The target is the bacterial hydrogenase maturation factor HypA.

Target sequence: MHELSIAQNIMDIVNEQLSVNNLSRVTKIGMRIGKLAAIEPASLKFCFEIIARDTKAEGAVLEIDSVPIRYRCNDCQLDFILDELDFICPNCMRNRLEIISGRELQVVEMEAY

Starting binder sequence: QPPPDELRVRIRFADINGKPVPVSIEVLNDDDDDDPDVFYVDPAIGSAEFVLSNGTRLRITKNDDGTFTIERIQ

Predicted structure:
């Protein structure tokens, strides 16, 4: 399962940091997840809750920041947020948009003690 | 819930070649006053000692692999 593999990867990152920093528990994990990553936040939270049981991460809050799809026109140097995949610049009508964000799958912070 | 005497920290990560790399650590207050104990470790220094408002002493070291070591000292 895609979300289960991601949840395990998060757990591996967290466990490494708890060990290296001599910390007892994680209470919060912050993520950036782009809309293009095709990850359902509720499913990821559920998978993480299951694998975190009876570990130092049990009960940790998984906070997800959803990153919109952002484009830049290579001719106009203008940025756009669009609801769909479209590479036609709304300003110049050329096929010049490049995606500059929206594919993120990143652990950006954790809180622990 | 965390024990009252435990030090709370926030570790922030940068994305380097698709991997989370720790880049900072903050010591967080327990929210029992308005003066949070927030500390940053300068990557260039390698380690630093801190005294929290409750008298607790810490040493925070940035290791060669980019991770942090936190030691309660006294």
């Amino acid at each position: 399962m895609h979300e289960l593999s991601i949840a395990q990867n998060i757990m591996d990152i967290v466990n490494e940091q708890l060990s290296v920093n001599n910390l007892s528990r994680v209470t919060k994990i912050g993520m950036r997840i782009g809309k293009l990553a095709a990850i359902e936040p509720a499913s990821l939270k559920f998978c993480f809750e299951i694998i975190a049981r009876d570990t130092k991460a049990e009960g940790a809050v998984l906070e997800i920041d959803s990153v919109p799809i952002r484009y830049r026109c290579n001719d106009c140097q203008l940025d756009f947020i669009l609801d769909e995949l479209d590479f036609i610049c709304p300003n110049c009508m050329r096929n010049r948009l490049e995606i500059i964000s929206g594919r993120e799958l990143q652990v950006v912070e954790m809180e622990a003690y | 819930q965390p024990p009252p005497d435990e030090l709370r920290v926030r570790i922030r990560f940068a994305d380097i070649n698709g991997k989370p790399v720790p880049v900072s650590i903050e010591v967080l207050n327990d929210d029992d006053d308005d003066d949070p104990d927030v500390f940053y470790v300068d990557p260039a220094i390698g380690s630093a000692e801190f005294v929290l408002s409750n008298g607790t002493r810490l040493r925070i070291t940035k290791n060669d692999d980019g991770t942090f070591t936190i030691e309660r000292i006294q």

Nothing here is measured at the bench: all structures and all effects on binding are a model's predictions.

Trial 1. The binder bearing R8->F + I11->L + D15->Q + I70->M is predicted to outperform the starting design. Binder R8 forms a salt bridge with target E111, whereas F8 lies against target E111, A112 and Y113. Binder L11 keeps the backbone hydrogen bond to target M110 but loses the packing that I11 has there. Binder Q15 still rests on target Q106, trading a hydrogen bond with that residue for one to the backbone of target V107. Binder M70 reaches target L23, where I70 has no steady contact, and binder F13 loses touch with target I13.

The new nonpolar packing may outweigh these losses, but no single substitution can take the credit. All four are carried forward as the best design so far.

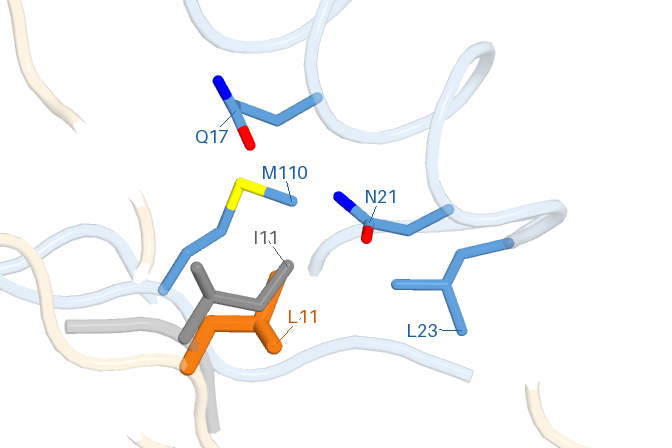
Binder I11->L near target Q17, N21, L23 and M110, with the old side chain in gray, the new one in orange and target residues in blue. The close-ups each come from a single predicted structure, whose polar contacts are dashed; the text follows the consensus of the predictions, so the two can differ.

Trial 2. The model suggests that M70->W hinders recognition of the target. Binder W70 retains the contact with target L23, and also packs against target N21 and hydrogen bonds to its backbone. The added contacts do not explain the decline, though the rigid indole may fit less easily than a flexible methionine. M70 stays.

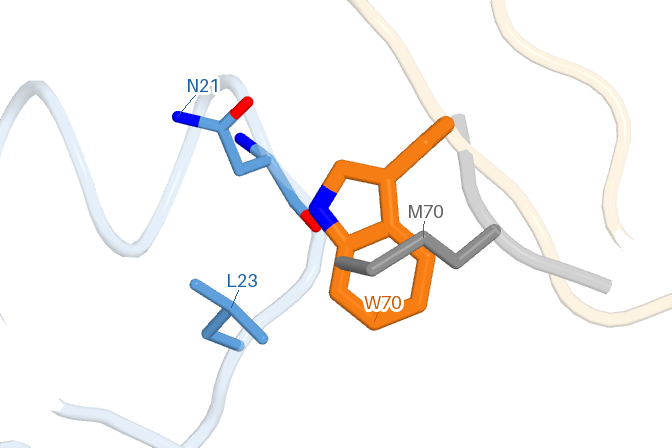
Binder M70->W beside target N21 and L23.

Trial 3. Once T69->S is in place, the binder is expected to bind the target about as before. Binder T69 has no steady contact with the target, while S69 settles against target V20. Serine keeps the hydroxyl and drops a methyl group, and the new contact brings no clear advantage. The substitution is not taken up.

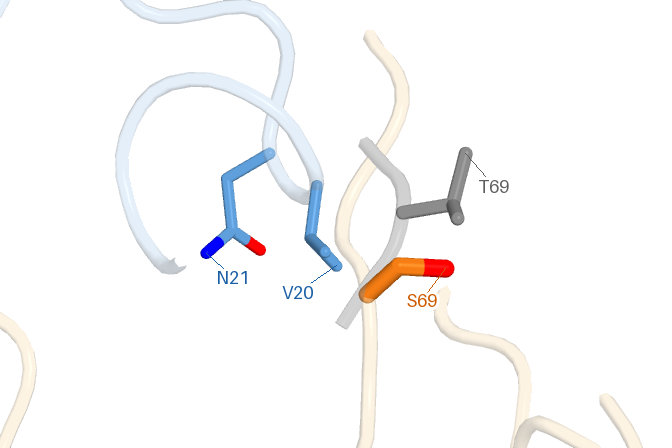
Binder T69->S near target V20 and N21, with the old binder laid onto the new pose.

Trial 4. When L7->I is introduced, the modelled complex is essentially no different in strength. Either side chain at this binder loop position only grazes target A112 and Y113. The two are equally large and similarly nonpolar, so moving the branch point probably matters little here. L7 stays.

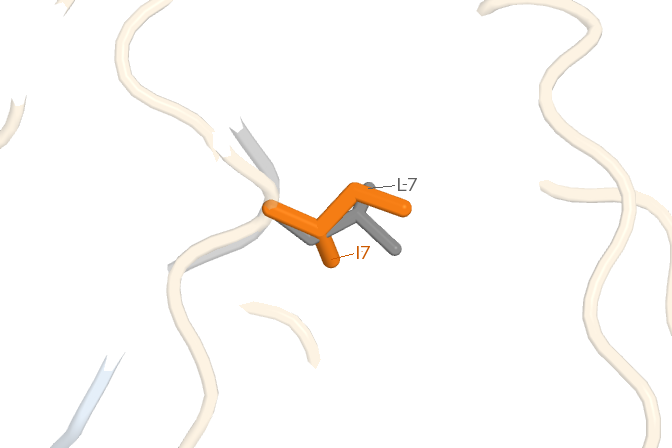
Binder L7->I, with no target residue close enough to be drawn.

Trial 5. The predicted interaction between the target and the V9->A + F68->Q variant suffers badly. In the best design so far, binder V9 packs against target L23 and pairs its backbone with target A112, while binder F68 only brushes target V20 and N21. The variant cannot be placed reliably on the target, so its contacts are unknown. Both substitutions remove nonpolar bulk from strands, which could weaken the interface or the binder's own fold. Their effects cannot be separated, and neither is kept.

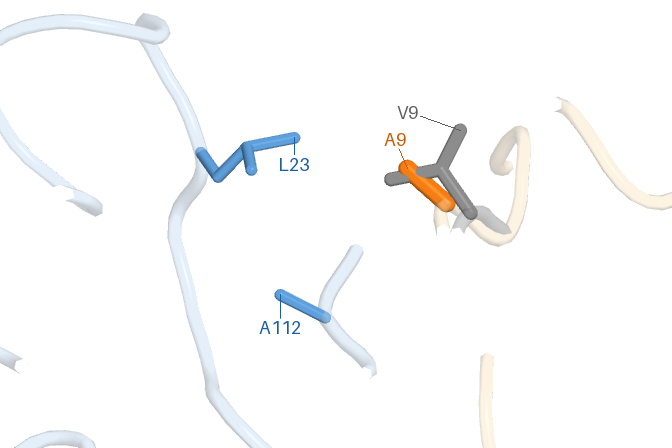
Binder V9->A with target L23 and A112.

Trial 6. The binder bearing V9->F is predicted to perform much like the best design so far. Binder F9 preserves both the packing against target L23 and the backbone hydrogen bond to target A112, and binder M70 picks up a contact with target N21. There seems to be room for a larger nonpolar side chain, but no reward for it. V9 stays.

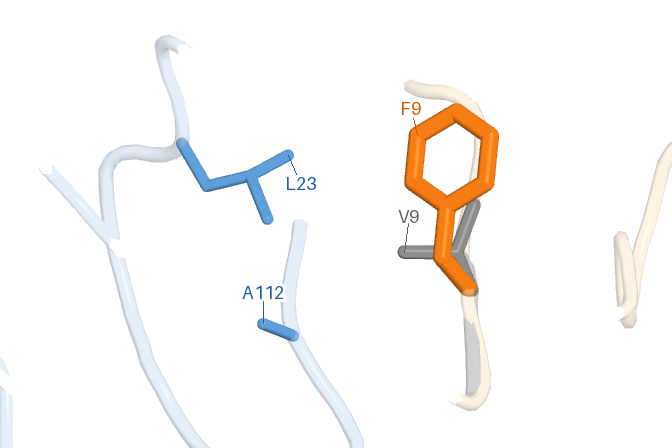
Binder V9->F with target L23 and A112.

Trial 7. The model suggests that R10->Q hinders recognition of the target. Binder R10, on the first strand, lies against target E109 and E111 and forms salt bridges with them, although it also sits near the like charge of target K28. With Q10 the model finds no dependable binding arrangement. A neutral amide cannot replace the salt bridges, and their loss probably costs more than any relief from repulsion returns. R10 stays.

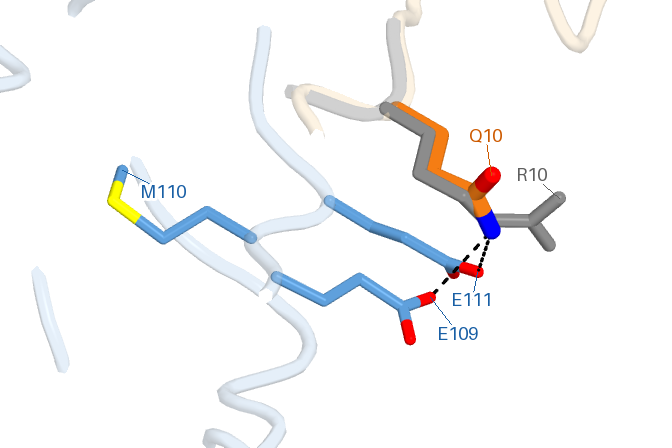
Binder R10->Q with target E109, M110 and E111.

Trial 8. With Q15->I in place, the binder is expected to hold the target more loosely. Binder Q15 rests on target Q106 and hydrogen bonds to the backbone of target V107, whereas the placement of the I15 variant is too uncertain to read. A branched hydrocarbon side chain may be a poor match for this polar part of the target. Q15 stays.

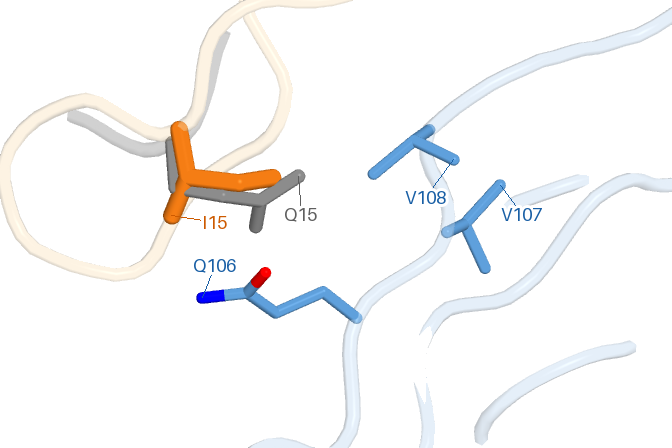
Binder Q15->I with target Q106, V107 and V108.

Trial 9. When P3->A + F8->Y + L11->A + L28->K is introduced, the predicted complex is far weaker. Beforehand, binder P3 touches target Y113, binder F8 covers target E111 through Y113, binder L11 pairs its backbone with target M110, and binder L28 leans on target E111. Afterwards there is no trustworthy pose. A lysine near a glutamate might look attractive, but any benefit is lost in this combination. Shortening L11 could undermine the binder's pairing strand, although no one substitution can be blamed. All four are dropped.

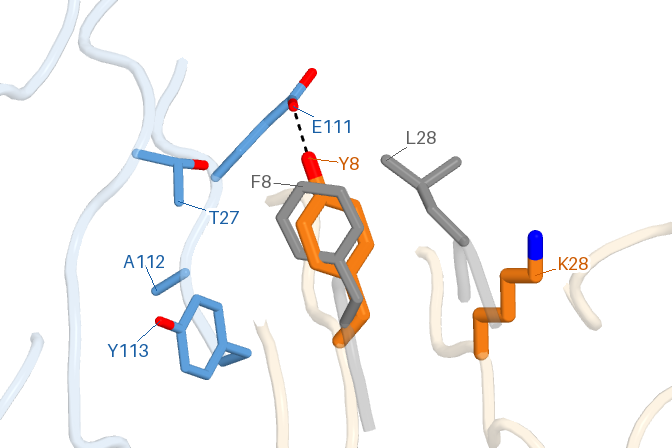
Binder F8->Y and L28->K with target T27, E111, A112 and Y113.

Trial 10. The computed interaction between the target and the P22->I + I45->M variant benefits. Binder P22, on the second strand, skims target Q17 and N21, and I22 skims only N21. Binder loop position 45 has no steady target contact in either form. The larger changes lie elsewhere: binder T69 now meets target V20, and binder M70 leaves target L23 to pack against target N21 and form a backbone hydrogen bond with it.

Isoleucine generally suits a strand better than proline, so the binder's sheet may settle differently, but neither substitution is tested alone. Both are carried forward.

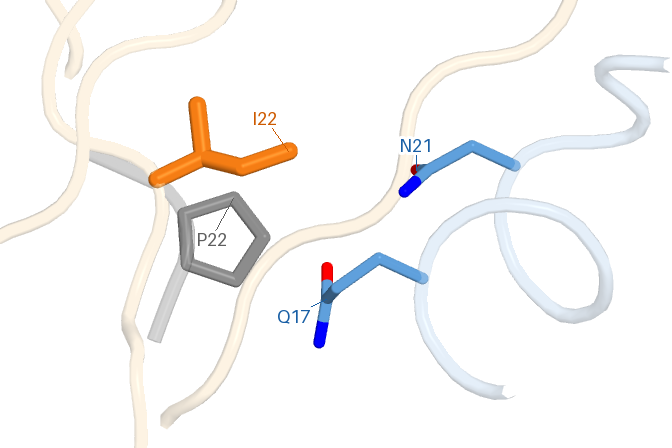
Binder P22->I near target Q17 and N21.

Trial 11. The binder bearing T69->S, now alongside I22 and M45, is predicted to outperform the best design so far. Binder T69 packs against target V20, while S69 only lightly touches target V20 and N21, so the contacts do not explain the gain. The same substitution makes no clear difference in trial 3, which suggests that its value depends on how the surrounding strand sits. S69 is carried forward.

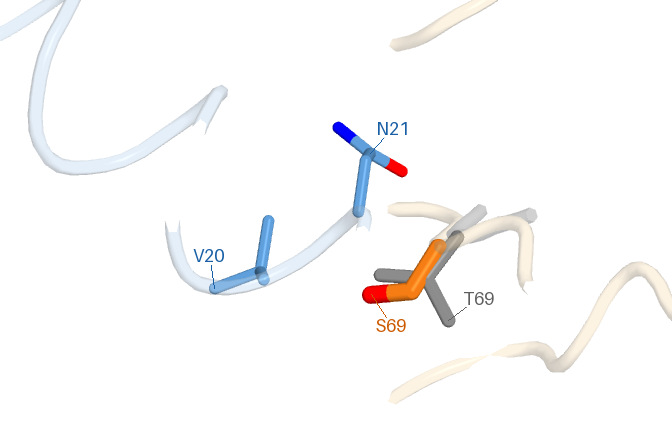
Binder T69->S near target V20 and N21.

Trial 12. The model suggests that L7->F has little effect on recognition of the target. Like leucine, binder F7 stays at the fringe of target A112 and Y113. Elsewhere, binder M70 regains target L23 and binder E71 hydrogen bonds to target N22, without a net advantage. Position 7 appears to accept nonpolar side chains of several shapes. L7 stays.

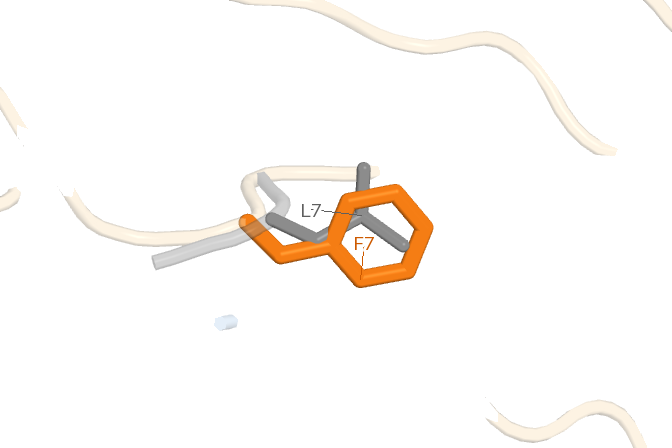
Binder L7->F, with no target residue near enough to be shown.

Trial 13. Once A44->D is made, the binder is predicted to bind the target more loosely. Neither residue at this binder loop position makes a lasting contact with the target, so the contacts offer no explanation. The added negative charge might disturb the loop or be unwelcome to a target with acidic residues at the site. A44 stays.

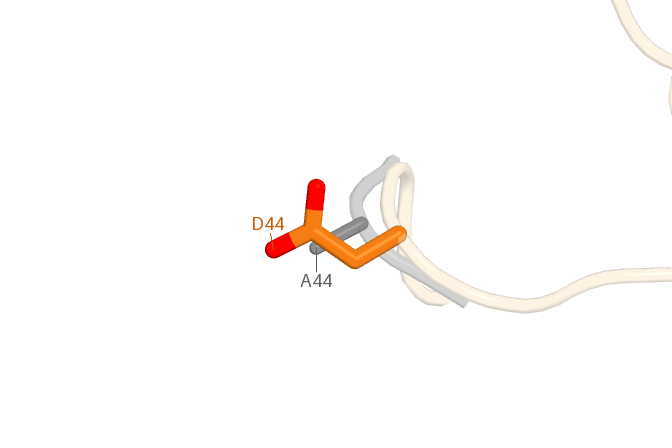
Binder A44->D, with no target residue close enough to be drawn.

Trial 14. When Q15->N is introduced, the modelled complex is about as tight as before. The shorter binder N15 still rests on target Q106 but loses the hydrogen bond to the backbone of target V107. Taken with the isoleucine in trial 8, this suggests that a polar side chain matters more here than that particular bond. Q15 stays.

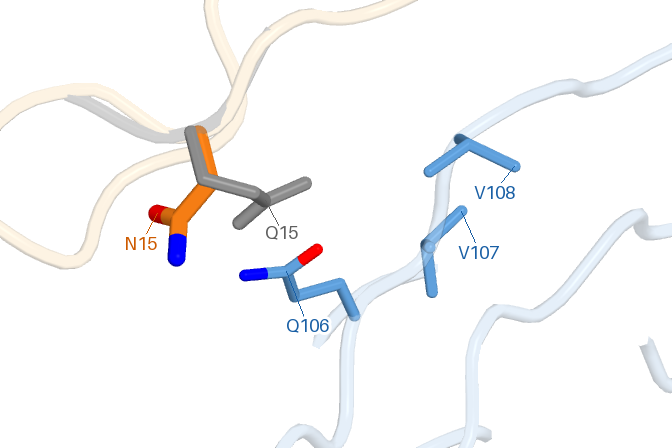
Binder Q15->N with target Q106, V107 and V108.

Trial 15. The predicted interaction between the target and the P3->M variant is largely unaffected. Binder P3, in the N-terminal loop, lies against target Y113, and M3 makes no steady contact. The proline's contact seems dispensable, perhaps because other binder residues, including F8, also cover that tyrosine. P3 stays.

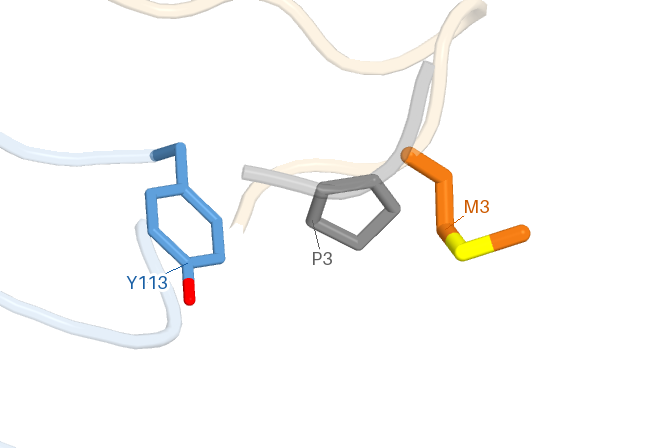
Binder P3->M with target Y113.

Trial 16. The binder bearing P3->M + L7->Q is predicted to fall far short of the best design so far. Binder P3 contacts target Y113 and binder L7 only grazes target A112 and Y113, while the variant yields no reliable complex to inspect. Since P3->M alone is tolerated, suspicion falls on L7->Q, by itself or in combination. Leucine, isoleucine and phenylalanine all serve at position 7, so a nonpolar side chain may be needed to anchor this loop within the binder. Neither substitution is kept.

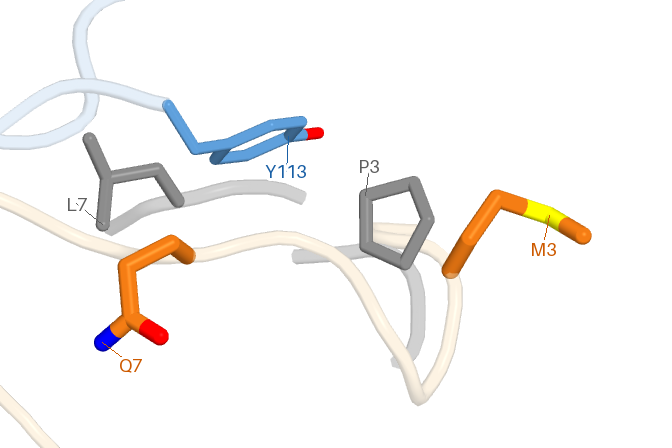
Binder P3->M and L7->Q with target Y113.

Trial 17. The model suggests that R12->Y hinders recognition of the target. Binder R12, on the first strand, forms a salt bridge with target E109, whereas Y12 merely packs against it. As at position 10, a positive charge appears to suit this acidic patch better than a neutral replacement. R12 stays.

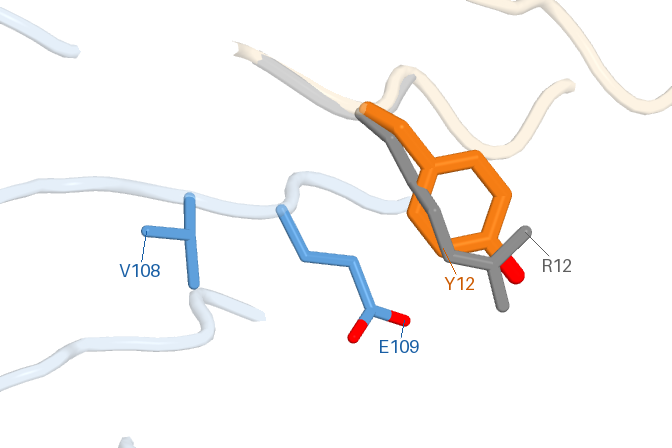
Binder R12->Y with target V108 and E109.

Trial 18. With L52->A in place, the binder is expected to bind the target more tightly. Position 52, on the binder's fourth strand, has no steady target contact before or after, so the gain is not explained at the interface. A smaller side chain may let the binder's own packing adjust. A52 is carried forward.

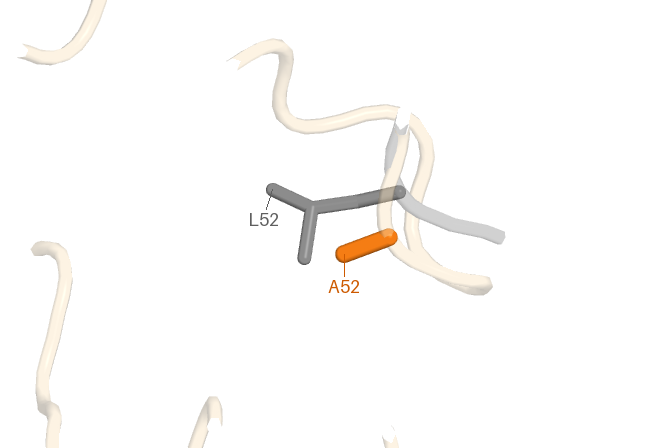
Binder L52->A, with no target residue near enough to be shown.

The best design overall is the one from trial 18, which carries R8->F + I11->L + D15->Q + P22->I + I45->M + L52->A + T69->S + I70->M. It is predicted to be far better than the starting design, and its interface is modelled with confidence.

Final binder sequence: QPPPDELFVRLRFAQINGKPVIVSIEVLNDDDDDDPDVFYVDPAMGSAEFVASNGTRLRITKNDDGTFSMERIQ

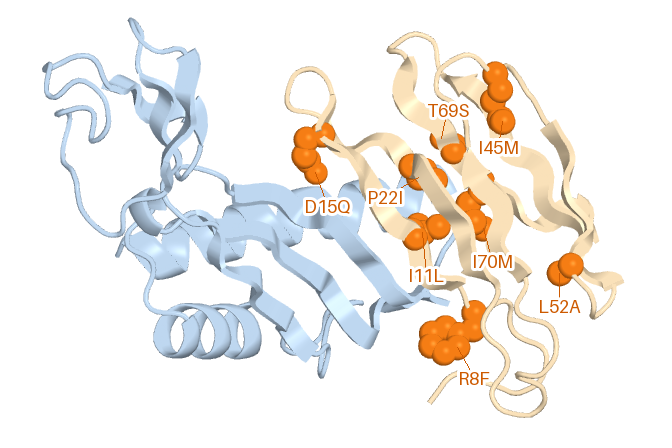
The whole final complex, with the target in pale blue, the binder in pale orange and the side chains that differ from the start as orange spheres.

Against HypA, the predictions favor a binder strand that pairs with the target's C-terminal strand, through backbone hydrogen bonds from binder V9, L11 and F13 to target A112, M110 and V108, respectively. Along that strand they favor arginines at binder positions 10 and 12, facing the acidic patch of target E109 and E111. Binder position 9 suits a nonpolar side chain against target L23, with valine and phenylalanine about equal, and position 15 suits a polar amide beside target Q106. Binder F13 packs broadly across target Q17 and V107 through M110, and binder F8 covers target E111 through Y113, although F13 is never varied and F8 is never tested alone.

At the neighbouring target helix, the predictions favor serine at binder position 69, once I22 and M45 are present, and methionine over tryptophan at 70. In the final model, binder S69 hydrogen bonds to the backbone of target V20, and binder M70 engages target N21. Where the binder makes little or no contact, they favor a nonpolar residue at 7 and alanine at 44 and 52. The changes they argue against are removing the charge at 10 or 12, placing isoleucine at 15, tryptophan at 70 or aspartate at 44, and stripping nonpolar bulk from several binder positions at once.